# Mutating a nanobody against a recombinase

The target is a recombinase, or possibly one domain of it: MAYEKLVTSVDDLHEISGYAHDHFEQGGGPLKVRITNSGKRSLSQNSLMWKWLTEIAEQTKEKGYGSYDSEDMHEYFKDKFCTDKALTIGKTTIQVKSTKKLDKGEMTFYMNQIHQWAVNAGFRLSMPEDSEYMKLMQSQNM

The starting binder is a nanobody (VHH): QVQLVESGGGLVQAGGSLRLSCAASGSTDTIFDSGWYRQAPGKQRELVAAIRVGGRTNYADSVKGRFTLSRDNAKNTVYLQMNSLKPEDTAVYYCNVNQGGDYWGQGTQVTVSS

This is the structural model for those sequences.
């Protein structure tokens, strides 16, 4: 099973180095690191995703869990649900997560996982019927 | 209510490595800050490494560059990779999560022999 990690910041690179360190300490062989860029995604999916991240962040404060913002939620859910893309740095290939690299179908699937998580965890998300997310959900479930 | 299960401690020679794991369970809500603390005999519990919900990490100066904290949110598990271990790293290591209050694991002994 390939290790995959979405890189959106320098801190994400630190986590990748930790994985590589453990791999070699356990006697693992050479690693191949692959970097791939996202294709452009729909703005309406992106807008709704960020609305959800904001709604979740506000609700964590209401629930007393902590004081987080939408960027904190973005990094949390990317690590949890975003599909990995390859990242190559020198002789090392790693997998990374970026919502910017998701096509419309991949983004819909990612957002589905956030939605299901929210229902199970007791968070409320806006579900506008005219959003691209809802339209893609309906077309794919047929 | 969060329950924490730690593993990975043990006895190791100076210069060696260990990886600690902490799996969180018992709550349908998994959003929390987490980290590792340690307590040597006769000393107060001290922060070793912490990771925020957003992924930013913070390390005690004494471990910076040797220890690496990582997290797998799909598995609700936090890892501490400890390299270049020194006898002064000998302690009971405790996993911590904060979700409006602190939750602690049972502790795992790390012993670094000279």
């Amino acid at each position: 099973m390939a290790y995959e990690k979405l890189v959106t910041s320098v801190d994400d690179l630190h986590e990748i180095s930790g994985y590589a360190h453990d791999h070699f300490e356990q006697g693992g062989g050479p690693l191949k690191v692959r970097i791939t860029n996202s294709g452009k995604r729909s703005l309406s999916q992106n807008s709704l995703m960020w609305k959800w991240l904001t709604e979740i962040a506000e609700q964590t404060k209401e629930k007393g869990y902590g004081s987080y913002d939408s960027e904190d939620m973005h990094e949390y859910f990317k690590d949890k649900f975003c599909t990995d893309k390859a990242l190559t740095i020198g002789k090392t290939t790693i997998q990374v997560k970026s919502t910017k690299k998701l096509d419309k179908g991949e983004m819909t699937f990612y957002m589905n996982q956030i939605h299901q998580w929210a229902v199970n965890a007791g968070f409320r998300l806006s579900m506008p019927e005219d959003s691209e997310y809802m339209k893609l959900m309906q077309s794919q479930n047929m | 209510q969060v329950q924490l299960v730690e593993s990975g401690g043990g006895l190791v020679q100076a210069g060696g490595s260990l990886r600690l794991s902490c799996a969180a369970s018992g709550s349908t809500d998994t959003i929390f800050d987490s980290g590792w603390y340690r307590q040597a005999p006769g000393k107060q519990r001290e922060l070793v490494a912490a990771i925020r919900v957003g992924g930013r990490t913070n390390y005690a100066d004494s471990v910076k560059g040797r220890f690496t904290l990582s997290r797998d949110n799909a598995k609700n598990t936090v890892y501490l990779q400890m390299n270049s271990l020194k006898p002064e790293d000998t302690a009971v290591y405790y996993c911590n999560v904060n979700q409006g209050g602190d939750y602690w694991g049972q502790g795992t002994q790390v012993t670094v022999s000279s």

The site is largely helical. The target offers a hydrophobic patch around M73, Y76 and W117, the loop tyrosines Y65 and Y68, and charged residues including D79 and K80. The nanobody meets it with its three binding loops, CDR1 to CDR3, and part of its framework. Numbering runs sequentially along each chain and follows no antibody scheme.

All structures and outcomes here are computed, and none is confirmed by experiment. Each variant is made from and compared with the reference, the best design so far, which is initially the starting nanobody.

## I31V, G54L and Q99F

Binder I31 in CDR1 nestles among target T60, Y68, M73, Y76 and W117. G54 in CDR2 grazes target D72 and E75, and Q99 in CDR3 rests on target Y65. Together, do these mutations help, hurt or change nothing?

Prediction: They hurt badly. No reliable binding arrangement emerges. The shorter valine may underfill the hydrophobic patch, but the three effects cannot be separated.

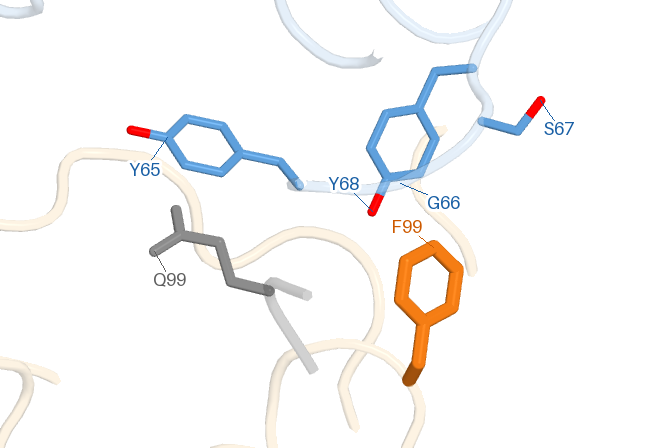
Q99F is overlaid on the reference pose near target Y65 and Y68, with the old side chain gray, the new one orange and target residues blue. The close-ups each come from a single predicted structure, whose polar contacts are dashed; some don't hold up in repeat predictions, and the text doesn't count them.

## G54S

Binder G54, at the fringe of target D72 and E75, now changes alone. Is binding stronger or weaker?

Prediction: Neither; about equal. Serine skims the same residues. Hydrogen bonds appear from the binder's D29 backbone to target K80 and from binder T30 to target W117, without evident benefit. The reference keeps glycine.

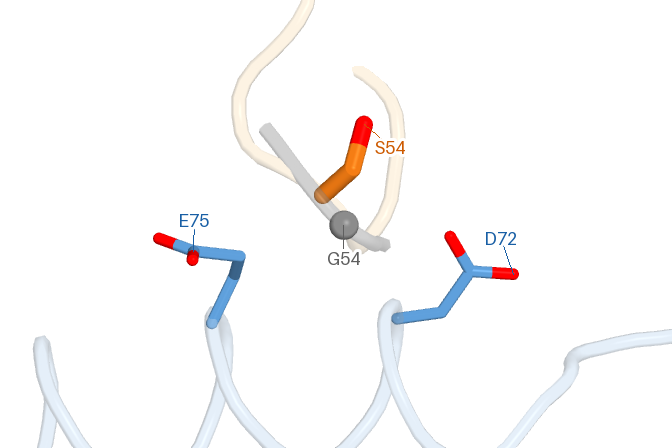
G54S is shown beside target D72 and E75.

## R56W

Binder R56 in CDR2 has no consistent contact with the target. Should this variant bind worse than the reference?

Prediction: Yes, worse. The nanobody's placement becomes uncertain, and the contacts do not explain why.

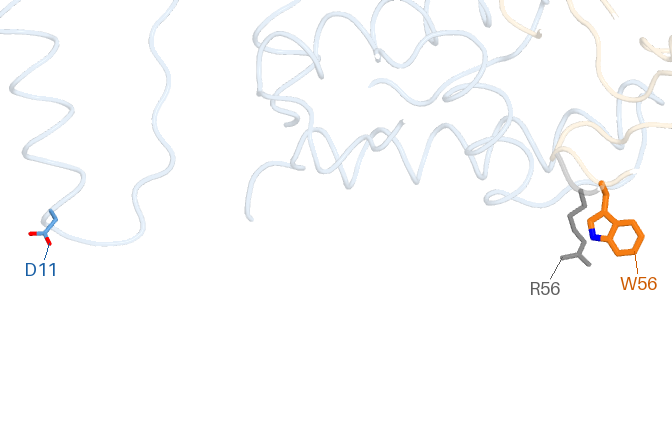
R56W is shown with target D11.

## G100Y

Binder G100 in CDR3 forms a backbone-to-backbone hydrogen bond with target Y65. In which direction, if any, does binding move?

Prediction: Sharply downward. The complex has no dependable geometry. Glycine allows close approach and unusual backbone angles, so tyrosine may disrupt that pairing.

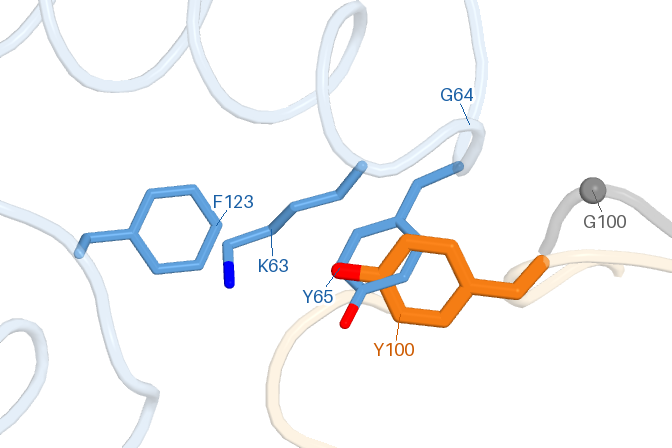
G100Y is overlaid on the reference pose near target G64, Y65 and F123.

## D33L, Q99A and G100P

Binder D33 in CDR1 leans on target Y68, while binder Q99 and G100 hold target Y65. Is this combination helpful, harmful or neutral?

Prediction: Very harmful. No convincing complex forms. Proline restricts the backbone and lacks an amide hydrogen, which could spoil the bond to target Y65, though either other mutation may contribute.

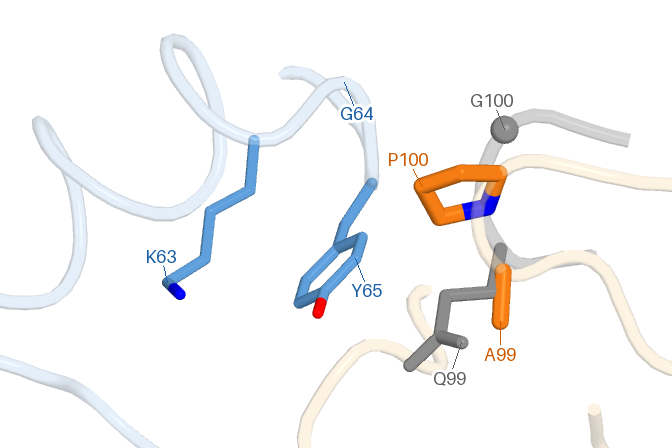
G100P and Q99A are overlaid on the reference pose beside target K63, G64 and Y65.

## D29R

Binder D29 in CDR1 lies against target Y65 and hydrogen-bonds to it. Which word fits the variant's binding, stronger or weaker?

Prediction: Much weaker. The nanobody cannot be placed reliably. Arginine is long and positive, and probably cannot reproduce aspartate's close fit to the tyrosine.

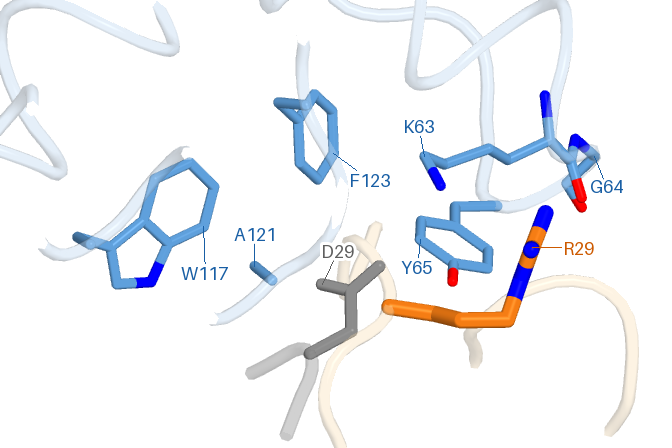
D29R is overlaid on the reference pose near target K63, Y65 and W117.

## D29I

The same binder aspartate, a partner of target Y65, becomes hydrophobic isoleucine. Should binding fall below the reference?

Prediction: Yes, far below. No trustworthy arrangement is found. Isoleucine gives up the side-chain hydrogen bond, and its branched shape may supply too little packing in return.

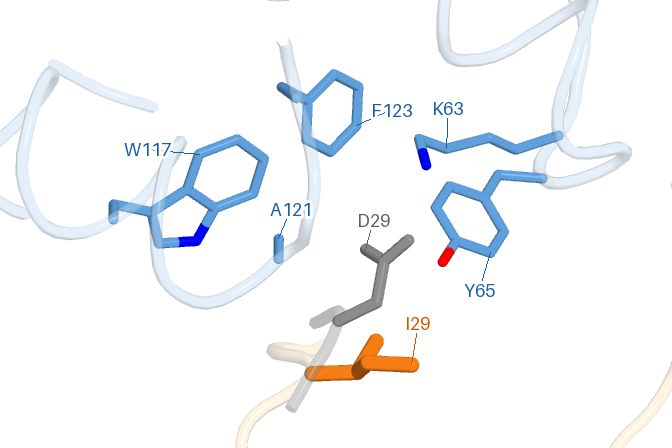
D29I is shown among target Y65, W117, A121 and F123.

## I31P and G100I

Binder I31 fills the patch around target M73, and binder G100 pairs with the backbone of target Y65. Which way does binding go, if it changes?

Prediction: Downward. The binding mode is unresolved. Proline may distort CDR1, isoleucine may crowd CDR3, or both.

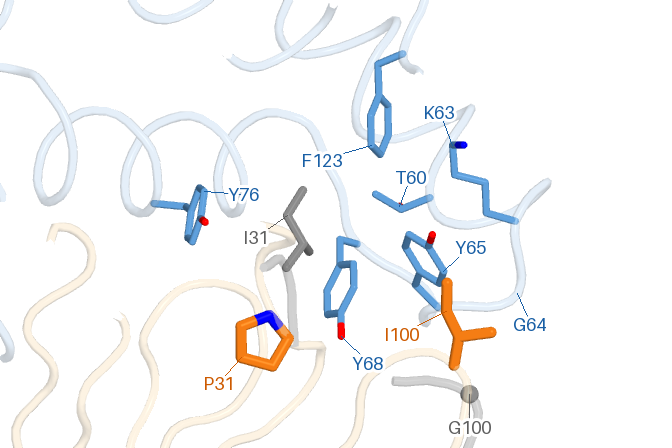
I31P and G100I are overlaid on the reference pose near target T60, Y65, Y68 and Y76.

## T28K and V53I

Binder T28 in CDR1 brushes target N120 and A121. V53 in CDR2 sits against target Y68, D72 and Y76. Does this pair help, hurt or make no difference?

Prediction: It hurts. The new contacts are uncertain. Isoleucine may overfill valine's space, but the lysine could also be responsible.

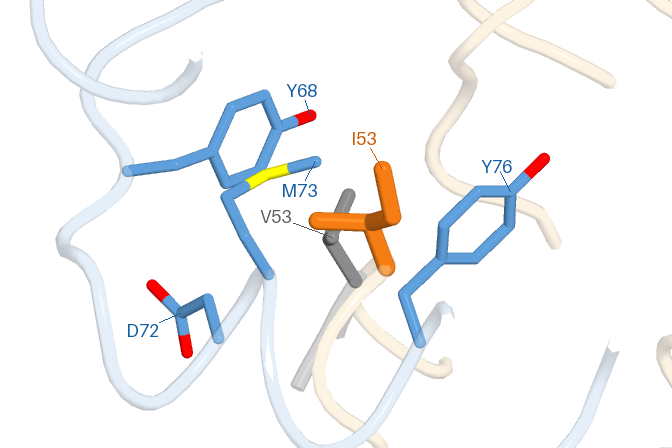
V53I is shown against target Y68, D72, M73 and Y76.

## Q99V

Binder Q99 lies along target Y65. Is binding stronger or weaker with valine?

Prediction: Weaker. No clear placement results. Valine, shorter and branched near the backbone, may not reach across the ring as glutamine does.

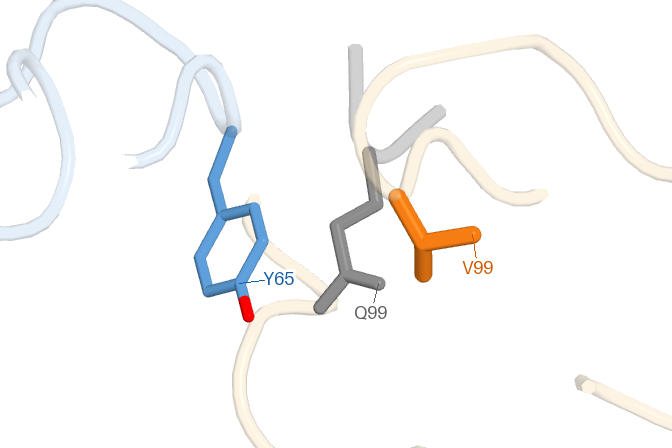
Q99V is overlaid on the reference pose beside target Y65.

## V53I and G54S

Binder V53 contacts target Y68, D72 and Y76, and its neighbor G54 only just reaches the target. Should changing both make binding worse?

Prediction: Yes, worse than the reference. The complex is poorly defined. Since G54S alone is about neutral, suspicion falls on V53I, whose extra carbon may not fit beside the tyrosines.

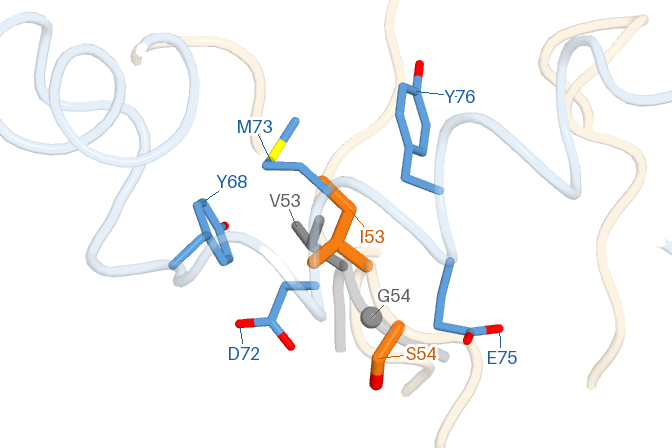
V53I and G54S are shown with target Y68, D72, E75 and Y76.

## D33S

Binder D33 rests against target Y68. Does binding move up, down or nowhere with serine?

Prediction: Steeply down. There is no reliable structure to inspect. Lost packing or an altered CDR1 shape may contribute, but the original contact hardly explains so large a drop.

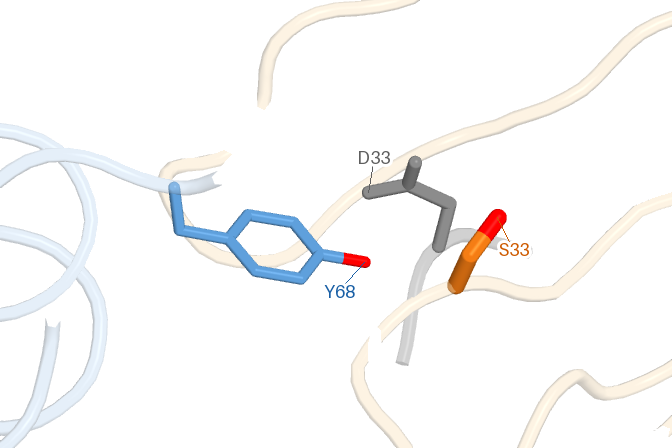
D33S is shown next to target Y68.

## D29F and T30L

In CDR1, binder D29 hydrogen-bonds to target Y65, and binder T30 to target Y76. Do two hydrophobic replacements help, hurt or leave binding alone?

Prediction: They help, and this variant becomes the reference. Binder F29 settles against target Y65, W117, A121 and F123, while binder L30 bonds to target Y76 through its backbone. Aromatic packing may repay the lost aspartate bond, though neither mutation can be credited alone.

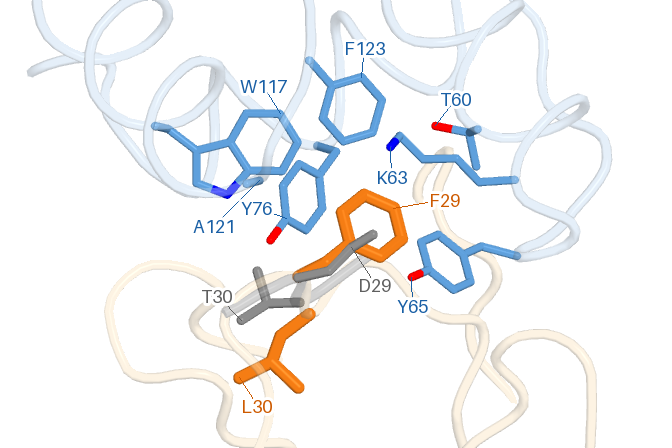
D29F and T30L are shown with target Y65, Y76, W117, A121 and F123.

## T28Q, F29W and I31Y

Binder T28 now skims target W117, N120 and A121, and binder F29 sits among target Y65, W117, A121 and F123. Binder I31 touches target M73, Y76 and W117. Do larger side chains make binding stronger or weaker?

Prediction: Far weaker. The nanobody finds no convincing position. Two enlarged residues competing for room near target W117 may overcrowd the patch.

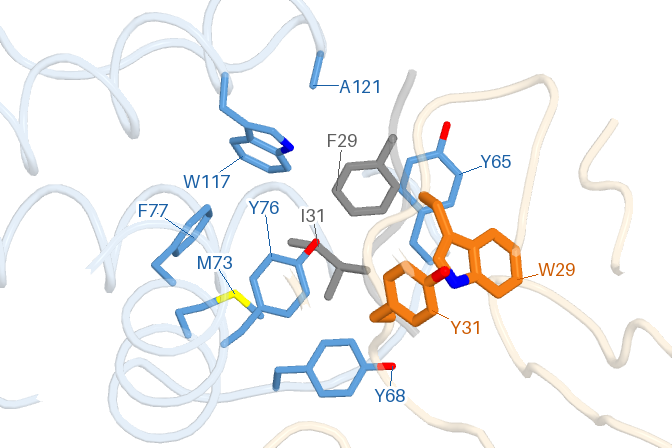
F29W and I31Y are overlaid on the reference pose among target Y65, M73, Y76 and W117.

## T28W and F32A

Both CDR1 positions are peripheral: binder T28 lightly touches target W117, N120 and A121, and binder F32 grazes target Y68. Should this variant bind worse?

Prediction: Yes, much worse. Its placement is unreliable, and those faint contacts do not account for the loss.

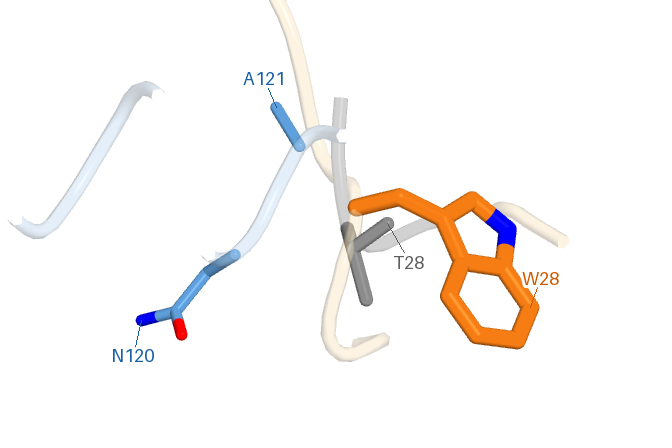
T28W is shown near target N120 and A121.

## T28W, F29D and S34R

Binder T28 borders target N120, and binder F29 contacts target Y65, W117, A121 and F123. S34, also in CDR1, has no lasting target contact. In which direction, if any, does binding shift?

Prediction: Upward. This becomes the reference, retaining L30. The restored binder D29 lies against target W117 and makes a backbone hydrogen bond to it. Neither W28 nor R34 on the binder engages the target steadily, so the contacts leave the gain unexplained; a change in loop shape is possible.

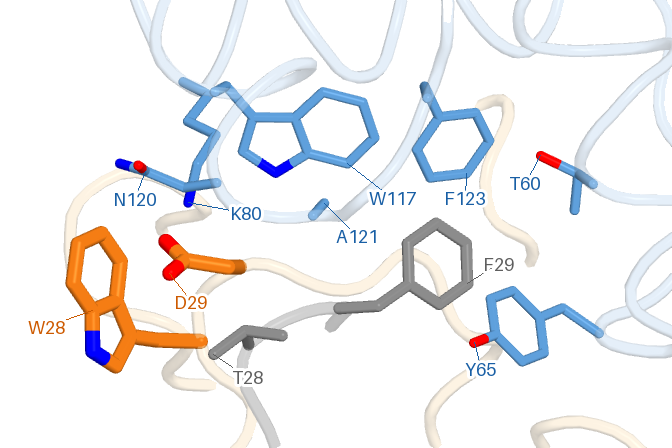
F29D and T28W are shown with target Y65, W117, N120 and A121.

## F32A

Binder F32 still makes only glancing contact with target Y68. Is removing its ring helpful, harmful or neutral?

Prediction: Helpful, and the mutation joins the reference. Alanine hardly reaches target Y68 either, but binder W28 gains a backbone hydrogen bond to target W117 and packing against target N120. Binder D29 regains its bond to target Y65, while binder D33 leaves target Y68.

The smaller residue probably lets CDR1 reseat. Context matters: the same W28 and A32 fare badly when the binder carries F29 and S34.

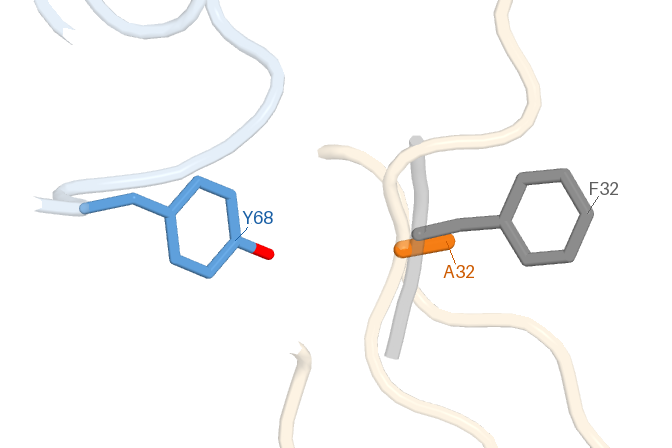
F32A is shown beside target Y68.

## I31L

Binder I31 touches target T60, Y68, M73, Y76 and W117. Leucine has the same size but branches differently. Is binding stronger or weaker?

Prediction: Much weaker, so isoleucine stays. Leucine loses target T60 while keeping the other partners. Binder W28 also loses its backbone bond to target W117, and binder D29 its packing against target Y65. Isoleucine's shape appears to position the surrounding loop.

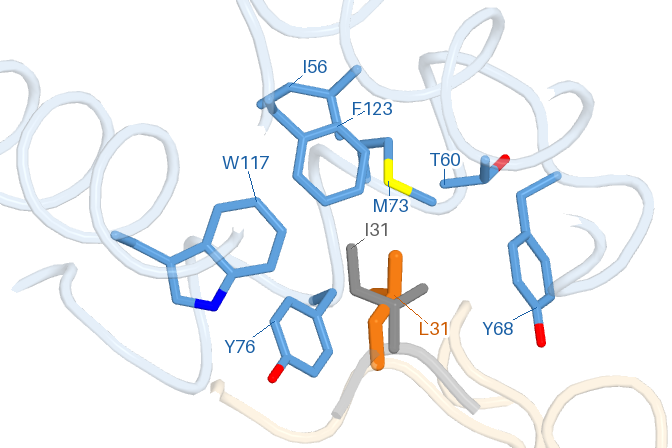
I31L is shown among target T60, Y68, M73, Y76 and W117.

## T28W, T30L, F32A and S34R together

The best design overall carries these four mutations: QVQLVESGGGLVQAGGSLRLSCAASGSWDLIADRGWYRQAPGKQRELVAAIRVGGRTNYADSVKGRFTLSRDNAKNTVYLQMNSLKPEDTAVYYCNVNQGGDYWGQGTQVTVSS

It is predicted to bind far better than the starting nanobody, with a confidently modelled interface.

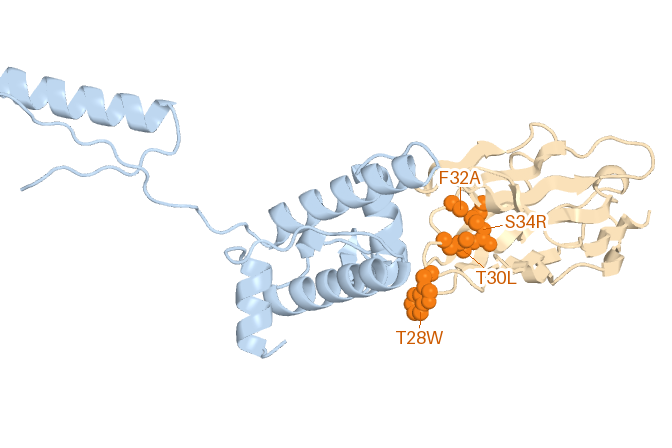
The whole final complex is shown with the target pale blue, the binder pale orange and the side chains at T28W, T30L, F32A and S34R as orange spheres.

## What this target wants from a binder

The predictions favor a CDR1 anchored by I31 in the patch formed by target T60, Y68, M73, Y76 and W117. At binder position 29, they accept aspartate bonding to target Y65, or phenylalanine alongside L30. Binder W28 packs against target N120 and A121, and both W28 and L30 contribute backbone hydrogen bonds. A small alanine at 32 helps in this setting, while the separate contribution of R34 is unknown.

Elsewhere, they favor compact binder V53 against target Y68, D72 and Y76, with the longer Q99 and flexible G100 at target Y65. Binder framework residues N73 and N76, never mutated here, add hydrogen bonds around target D79 and K80.

On the binder, the predictions argue against leucine at 31, arginine or isoleucine at 29, serine at 33, tryptophan at 56, valine at 99, and added bulk at 100 and probably 53. They favor judging CDR1 mutations in combination, because a residue's effect can depend on its neighbors.